Designing an antibody Fv against a Salipiger AsnC/Lrp family protein

The chemical problem at this site is that a few small hydrophobic patches lie among many charged side chains, mostly acidic. A binder has to cover the patches while giving any charge it pulls out of water a suitable partner. The target is an AsnC/Lrp ligand binding domain-containing transcription regulator from Salipiger, and the site spans a helix, nearby loops and a short piece of strand.

Target sequence: MTTCVFVQIRCTPGTTYKVAEEIALREIHSELYSTSGEWDLLVKLYIPEGSDVGHYINEQLADVPGIERTLTTLTFKAF

Starting Fv: VH: QVQLVQSGAEVKKPGASVKVSCKAFGYTLHVKTIHWVRQAPGQGLEWVGWIDFKEPATNYAQKFQGRVTMTRDTSISTAYMELSRLRSDDTAVYYCARGVLGPGLIDIWGQGTMVTVSS VL: DIQMTQSPSSVSASVGDRVTIACRASESIRDRLNWYQQRPGKAPQLLIYAADSLRSGVPSRFSGSGSGTDFTLTINSLQPEDFATYYCQQGYTSTTTFGGGTKLEIK

Co-folded model of the target and the binder:
């Protein structure tokens, strides 16, 4: 069973589109949106079965240039 | 990861049509657009057009307007390019390739399909 | 359509050399310039996107620079596997175009 999570990303000003391109090239996302407000991007992704959530997200995103901070939201059940 | 697999080589006579297929494998939600790019023997890359995999939208290079038709069948994750009224200078390898986020960035390419037009 | 002009059309170099390839757009494309490598008999592969962003897995000896109309691809310390043809491509308009290519040959 894979776990669905949402990651909100704050990008260095002017880099949001490049960050989105890198995420897409890496095939990290199942869905990817630009958003208004405090956060610049919203990523929906699935954690592979048997993987640690925090480690997996860090492994996928830590070296993407332009990410200033992230907020990960775990989900428990889809209705 | 996404992979693109194309149909086999074609030999055609002038005046005929050819239809090349491109099937996407892997997590096909990552396929936004499919581009077609050709390369004549010993020559550079020439963009033919793109088709949106989700929306009924296409865009063709001016050179190919009226001769090319791009279609897709989303139920089998396959894109098609049909080129009509073939002539000898249409002889080329035809590549399909994935457009990322939109049509501008191309990252994953099929293996290519040789189309030979000769009498 | 935006015309993309590459120079030189070919270059001979030795392993270990530094090579620079130029690409000029007929009008501003901001940073929407991509670089591809094509080895003989193979499909092209993306090296650099957004003028200067290196695709994951591409060696750090490759770099890109430029914005607007003038762009360069630089290969530091050329390796045997780098002998290939290189293409720039503008991703600014929906009718994207490629440069004419630069063939990099061993000296």
């Amino acid at each position: 069973m894979t776990t669905c999570v949402f990651v909100q990303i704050r990008c260095t000003p002017g880099t949001t589109y490049k960050v989105a391109e890198e995420i897409a090239l890496r095939e990290i996302h199942s869905e990817l949106y630009s958003t208004s407000g405090e956060w610049d991007l919203l990523v929906k992704l699935y954690i592979p079965e048997g993987s640690d959530v925090g480690h997996y997200i860090n492994e996928q995103l830590a070296d993407v240039p332009g990410i200033e901070r992230t907020l990960t939201t775990l989900t428990f059940k889809a209705f | 990861q996404v992979q693109l697999v194309q149909s086999g080589a074609e030999v055609k006579k002038p005046g005929a049509s050819v239809k090349v297929s491109c099937k996407a494998f892997g997590y096909t939600l990552h396929v936004k657009t499919i581009h077609w790019v050709r390369q004549a023997p010993g020559q550079g890359l020439e963009w033919v057009g793109w088709i949106d995999f989700k929306e009924p939208a296409t865009n063709y290079a001016q050179k190919f307007q009226g001769r090319v038709t791009m279609t897709r069948d989303t139920s089998i994750s396959t894109a098609y390019m049909e080129l009509s009224r073939l002539r000898s200078d249409d002889t080329a390898v035809y590549y399909c390739a994935r457009g990322v986020l939109g049509p501008g960035l191309i990252d994953i390419w099929g293996q290519g399909t040789m189309v030979t037009v000769s009498s | 359509d935006i015309q993309m002009t590459q120079s030189p059309s070919s270059v001979s170099a030795s392993v270990g050399d530094r090579v620079t390839i130029a690409c000029r757009a007929s009008e501003s494309i901001r940073d929407r310039l991509n670089w591809y490598q094509q080895r003989p008999g193979k499909a092209p592969q993306l090296l650099i996107y957004a003028a200067d962003s290196l695709r994951s897995g591409v060696p750090s000896r490759f770099s890109g620079s430029g914005s607007g109309t003038d762009f360069t691809l630089t290969i530091n310390s050329l390796q045997p596997e780098d002998f290939a043809t290189y293409y720039c491509q503008q991703g600014y308009t929906s009718t994207t175009t490629f440069g004419g290519g630069t063939k990099l040959e061993i000296k």

Numbering is sequential along each chain and follows no antibody scheme. Binder residues carry HC or LC, for heavy or light chain, and unprefixed residues are the target's. All structures and binding effects here are computed rather than measured, so they may be mistaken. The baseline is the best design so far.

Round 1 tries LC D31→E/Y49→R/S53→P. LC D31 forms a salt bridge with K18, which LC S53 only grazes, while the framework residue LC Y49 lies against E21, E22 and L25 and hydrogen bonds to E22. With these replacements, the binder is predicted to hold the target less firmly, and the starting design stays. No reliable bound arrangement emerges. Losing the ring or constraining CDR-L2 with proline could hurt, but the effects cannot be separated.

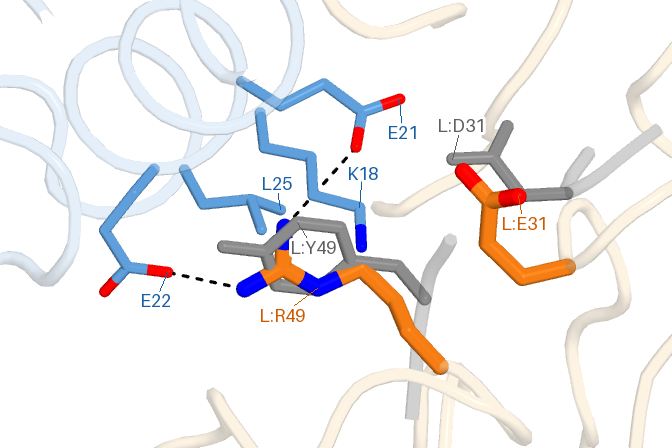
LC Y49→R and LC D31→E near K18, E21, E22 and L25, with old side chains gray, new ones orange and target residues blue. Each close-up shows one of several predicted models, with close polar atoms joined by dashes; only those that persist from model to model count as bonds in the text.

Round 2 combines HC Y27→H/L101→T with LC Y49→E. HC Y27 has no lasting contact, HC L101 in CDR-H3 covers A20, E21 and A24, and LC Y49 sits on the same helix. If tested, this variant should come out far behind the baseline, so it is dropped. Its placement is uncertain. Plausibly, threonine covers less of the helix and glutamate repels E21 and E22, though neither is isolated.

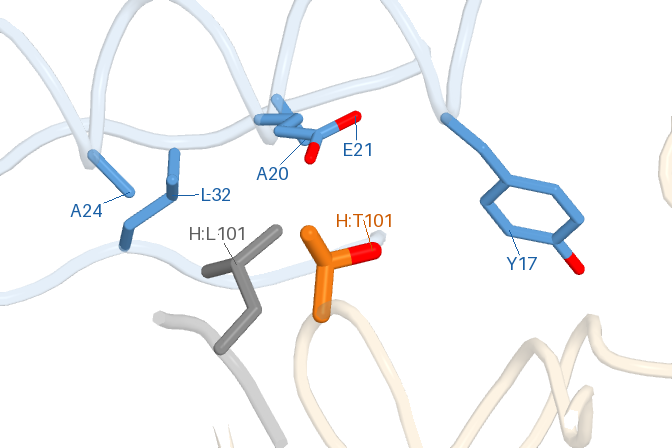
HC L101→T beside target Y17, A20, E21 and A24.

Round 3 makes HC L29→Y in CDR-H1, where the leucine has no consistent contact with the target. The modelled hold tightens, and this becomes the baseline. The tyrosine rests against S30 on the strand. That contact may help, or a more polar side chain may simply suit this loop position better than leucine.

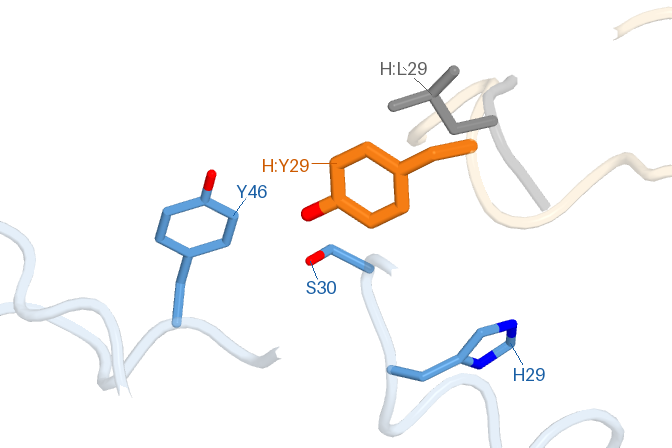
HC L29→Y with target H29, S30 and Y46.

Round 4 joins HC D107→L to LC R32→W/S56→N. HC D107 touches L25, LC R32 leans on Y17 and pairs with E21, and LC S56 has no regular partner. The computed result is a large loss relative to the baseline, and the set is discarded. With no dependable structure to inspect, removal of the E21 salt bridge is only one suspect.

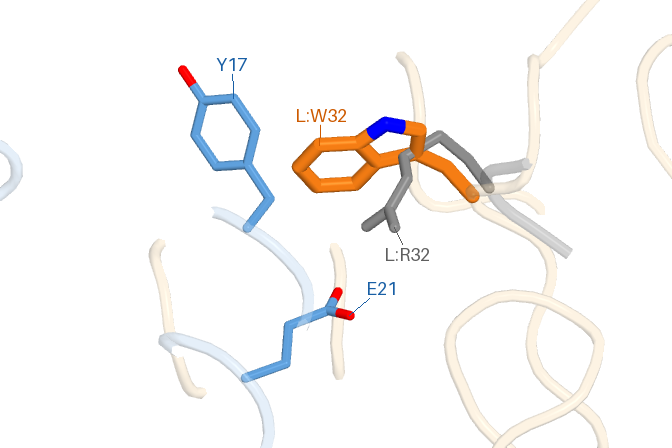
LC R32→W next to target Y17 and E21.

Round 5 tests HC H30→F. The histidine lies against E27 and H29 and hydrogen bonds to their backbones. What the replacement does, basically, is leave predicted binding as it was, so histidine stays. Phenylalanine keeps only the packing against E27. The hydrogen bonds may be worth little more than the bonds to water they displace.

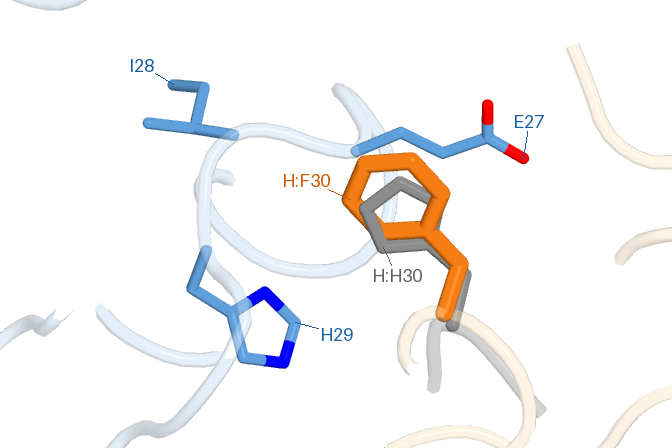
HC H30→F alongside target E27, I28 and H29.

Round 6 makes LC Y49→H, at a tyrosine that in this baseline covers E21 and L25 and hydrogen bonds to E22. The binder is expected to hold the target just as firmly, and tyrosine is retained. Histidine preserves the packing and hydrogen bonds to both E21 and E22, which suggests that either polar ring can do the job.

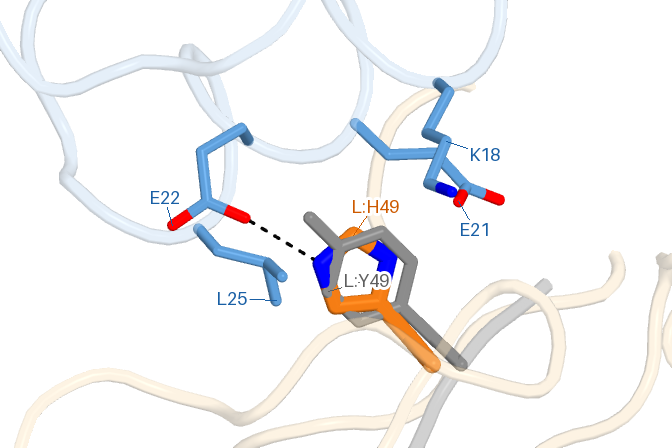
LC Y49→H among target K18, E21, E22 and L25.

Round 7 tries LC S56→R in CDR-L2, replacing a serine with no steady partner. In a test, it is predicted to come out ahead of the baseline, and it is carried forward. Arginine lies along R26 and forms a salt bridge with D63. The pairing and packing apparently outweigh having two positive charges close together.

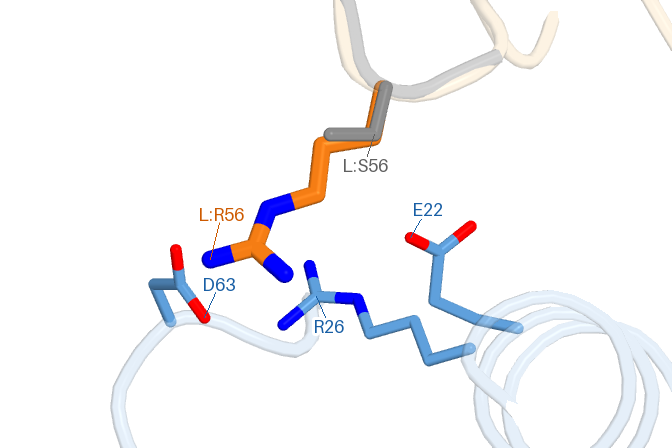
LC S56→R with target E22, R26 and D63.

Round 8 combines HC F53→R/V100→P with LC S53→W. HC F53 in CDR-H2 makes no sustained contact, HC V100 touches A24, and LC S53 just brushes K18. The computed hold tightens, and all three enter the baseline. HC R53 still has no partner, HC P100 stays on A24, and LC W53 spreads over K18, V19 and P65.

Elsewhere, HC Y27 reaches S30, HC Y29 reaches E31 and HC L101 reaches Y17. The salt bridge from LC D52 to K18 goes, and E27 loses its contact with HC Q1 and its backbone hydrogen bond from HC H30. Burial of nonpolar surface by tryptophan is an appealing explanation, as is stiffening of CDR-H3 by proline, but no single replacement can take the credit.

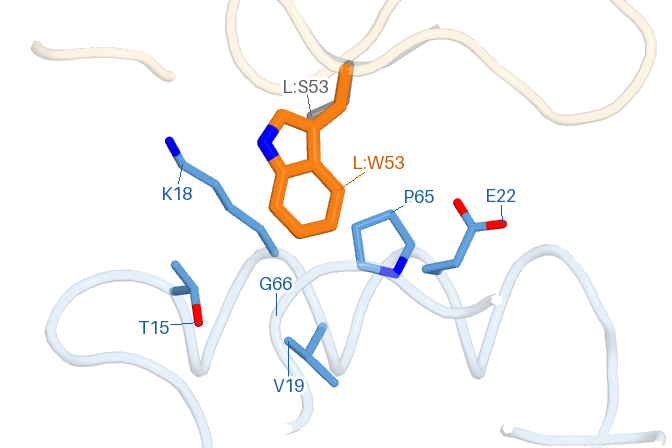
LC S53→W amid target T15, K18, V19 and P65.

Round 9 makes LC R56→E, reversing the charge that sits against R26 and pairs with D63. For binding, the predicted result is a large loss, so arginine stays. Glutamate forms its own salt bridge with R26, but it lies near D63 and lacks arginine's packing. The two salt bridges seem far from interchangeable, perhaps because the wider surface is acidic.

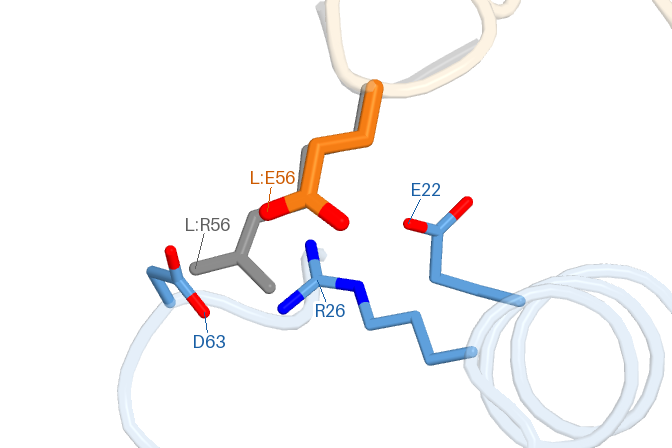
LC R56→E with target E22, R26 and D63.

Round 10 tests LC Y49→V, at the ring spanning E21, E22 and L25. Basically, this sharply reduces modelled binding, and it is not kept. Valine touches only E21, giving up L25 and the E22 hydrogen bond, and HC L101 slips off Y17. Since histidine is tolerated, the position probably needs reach and a polar group, both of which valine lacks.

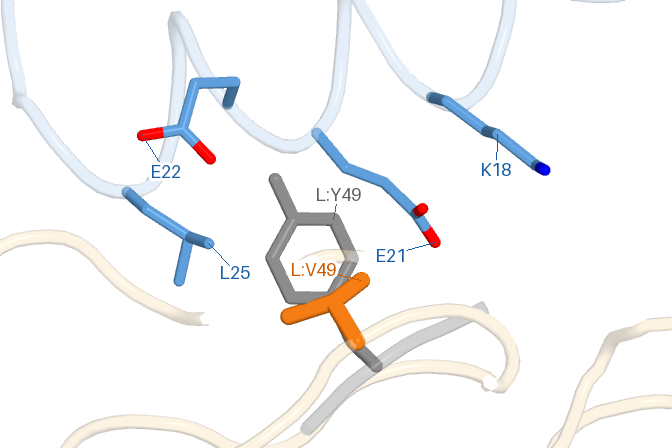
LC Y49→V among target K18, E21, E22 and L25.

Round 11 tries HC Y29→E, where the tyrosine now rests on H29, S30 and E31. The binder is predicted to hold on about as firmly, and the baseline stands. Glutamate has no stable contact. HC P100 leaves A24, and HC L101 and LC R32 leave Y17, while LC W53 picks up T15. The contacts do not explain this tie, which hints that the gain in round 3 owes more to removing leucine than to adding a ring.

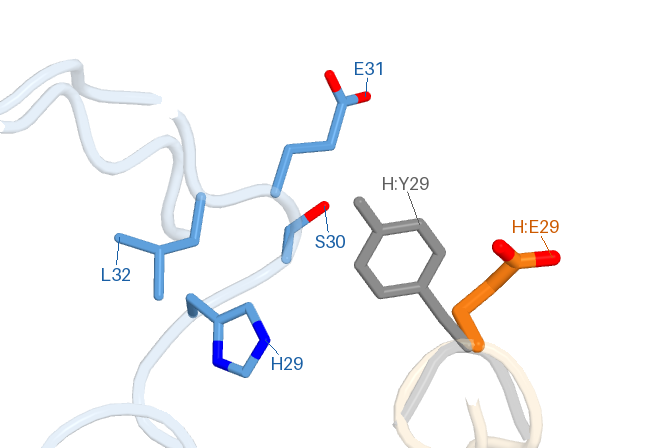
HC Y29→E near target H29, S30, E31 and L32.

Round 12 joins HC Y27→H/D107→A to LC W53→F. HC Y27 touches S30, HC D107 touches L25, and LC W53 covers K18, V19 and P65. If tested, the variant is expected to fall far behind the baseline, so it is set aside. Histidine loses S30, alanine scarcely reaches L25, and phenylalanine misses V19. HC H30 and HC R98 also stop packing against E27, although new contacts appear, including HC P100 with L25. Thinner packing in several places may add up, but each replacement's share is unknown.

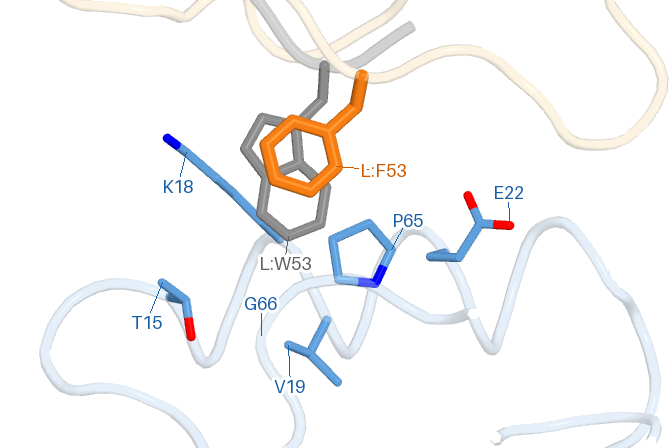
LC W53→F amid target T15, K18, V19 and P65.

Round 13 makes HC R98→N in CDR-H3, where arginine lies against E27 and forms a salt bridge with it. The predicted hold loosens, and arginine remains. Asparagine makes no lasting contact, presumably because it is short and uncharged. HC H30 regains its hydrogen bond to the E27 backbone, but packing against Y17 and E31 is lost.

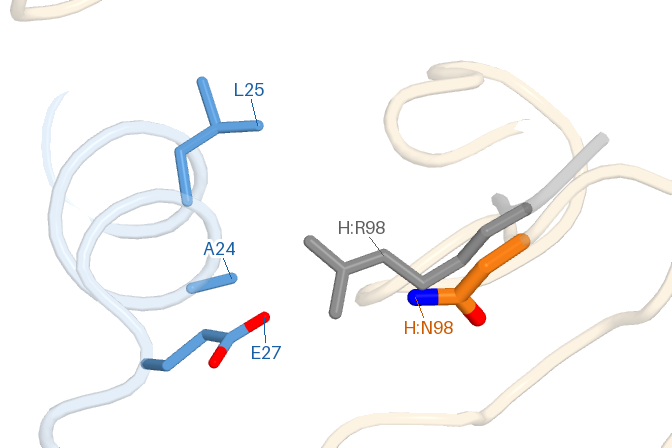
HC R98→N beside target A24, L25 and E27.

Round 14 tests HC Y27→I, at the CDR-H1 tyrosine touching S30. The computed result is parity with the baseline, which is kept. Isoleucine loses S30, and contacts with Y17 and E31 fade elsewhere as LC W53 gains T15. These edge contacts look dispensable, which points to E27 as the more likely source of the loss in round 13.

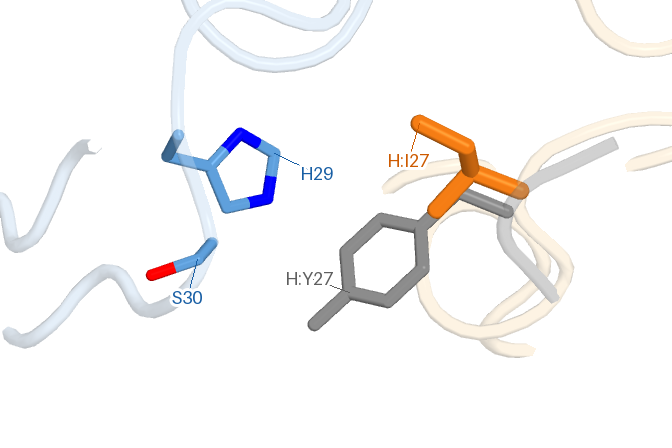
HC Y27→I next to target H29 and S30.

Round 15 tries HC L101→Y, where leucine fits against Y17, A20, E21 and A24. What this does is reduce predicted binding, so leucine stays. Tyrosine keeps A20, E21 and A24, but both it and LC R32 miss Y17. Because Y17 contacts also vanish in neutral rounds, a poorer fit of the large, flat ring over the two alanines is the likelier cause.

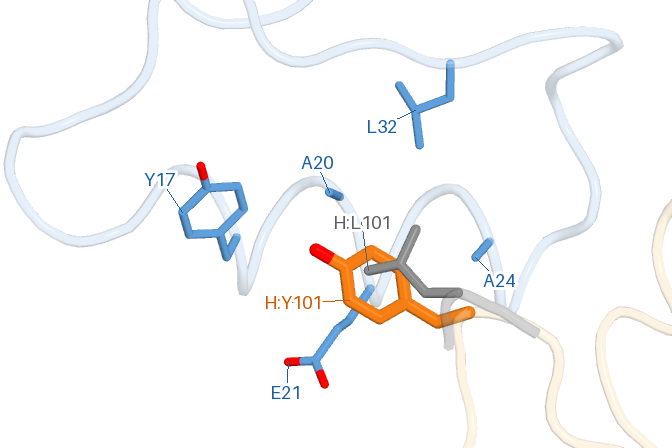
HC L101→Y beside target Y17, A20, E21 and A24.

The best design overall is the one from round 8, carrying HC L29→Y/F53→R/V100→P and LC S53→W/S56→R. It is predicted to bind far better than the start, with a confidently modelled interface.

Final Fv: VH: QVQLVQSGAEVKKPGASVKVSCKAFGYTYHVKTIHWVRQAPGQGLEWVGWIDRKEPATNYAQKFQGRVTMTRDTSISTAYMELSRLRSDDTAVYYCARGPLGPGLIDIWGQGTMVTVSS VL: DIQMTQSPSSVSASVGDRVTIACRASESIRDRLNWYQQRPGKAPQLLIYAADWLRRGVPSRFSGSGSGTDFTLTINSLQPEDFATYYCQQGYTSTTTFGGGTKLEIK

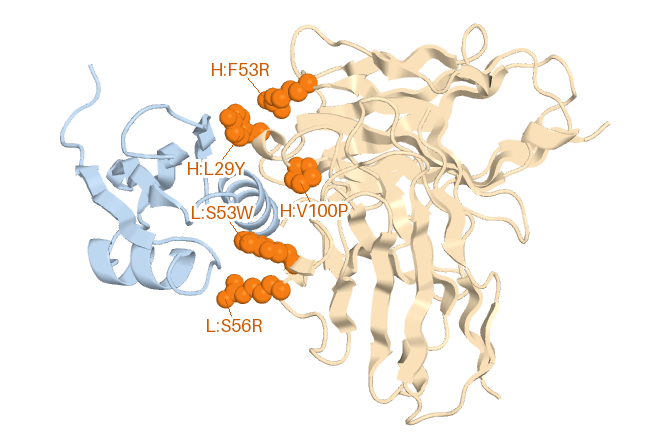
The whole final complex, with the target pale blue, the binder pale orange and side chains that differ from the start as orange spheres.

The predictions favor a binder that covers the helix and pairs with the charges around it. On the helix, that means leucine at HC 101 over A20 and A24, and a polar ring, tyrosine or histidine, at LC 49 over E21, E22 and L25. Around it, they favor arginine at HC 98 for E27 and at LC 56 for D63. LC W53 over V19 and P65, HC P100 on A24, LC R32 at E21 and HC D107 at L25 also belong to the favored interface, though their support comes only from combined replacements. CDR-H1 is more forgiving, accepting isoleucine at HC 27, tyrosine or glutamate at HC 29, and phenylalanine at HC 30. The predictions argue against an acid at LC 56, a small nonpolar side chain at LC 49, a short neutral one at HC 98, and tyrosine at HC 101.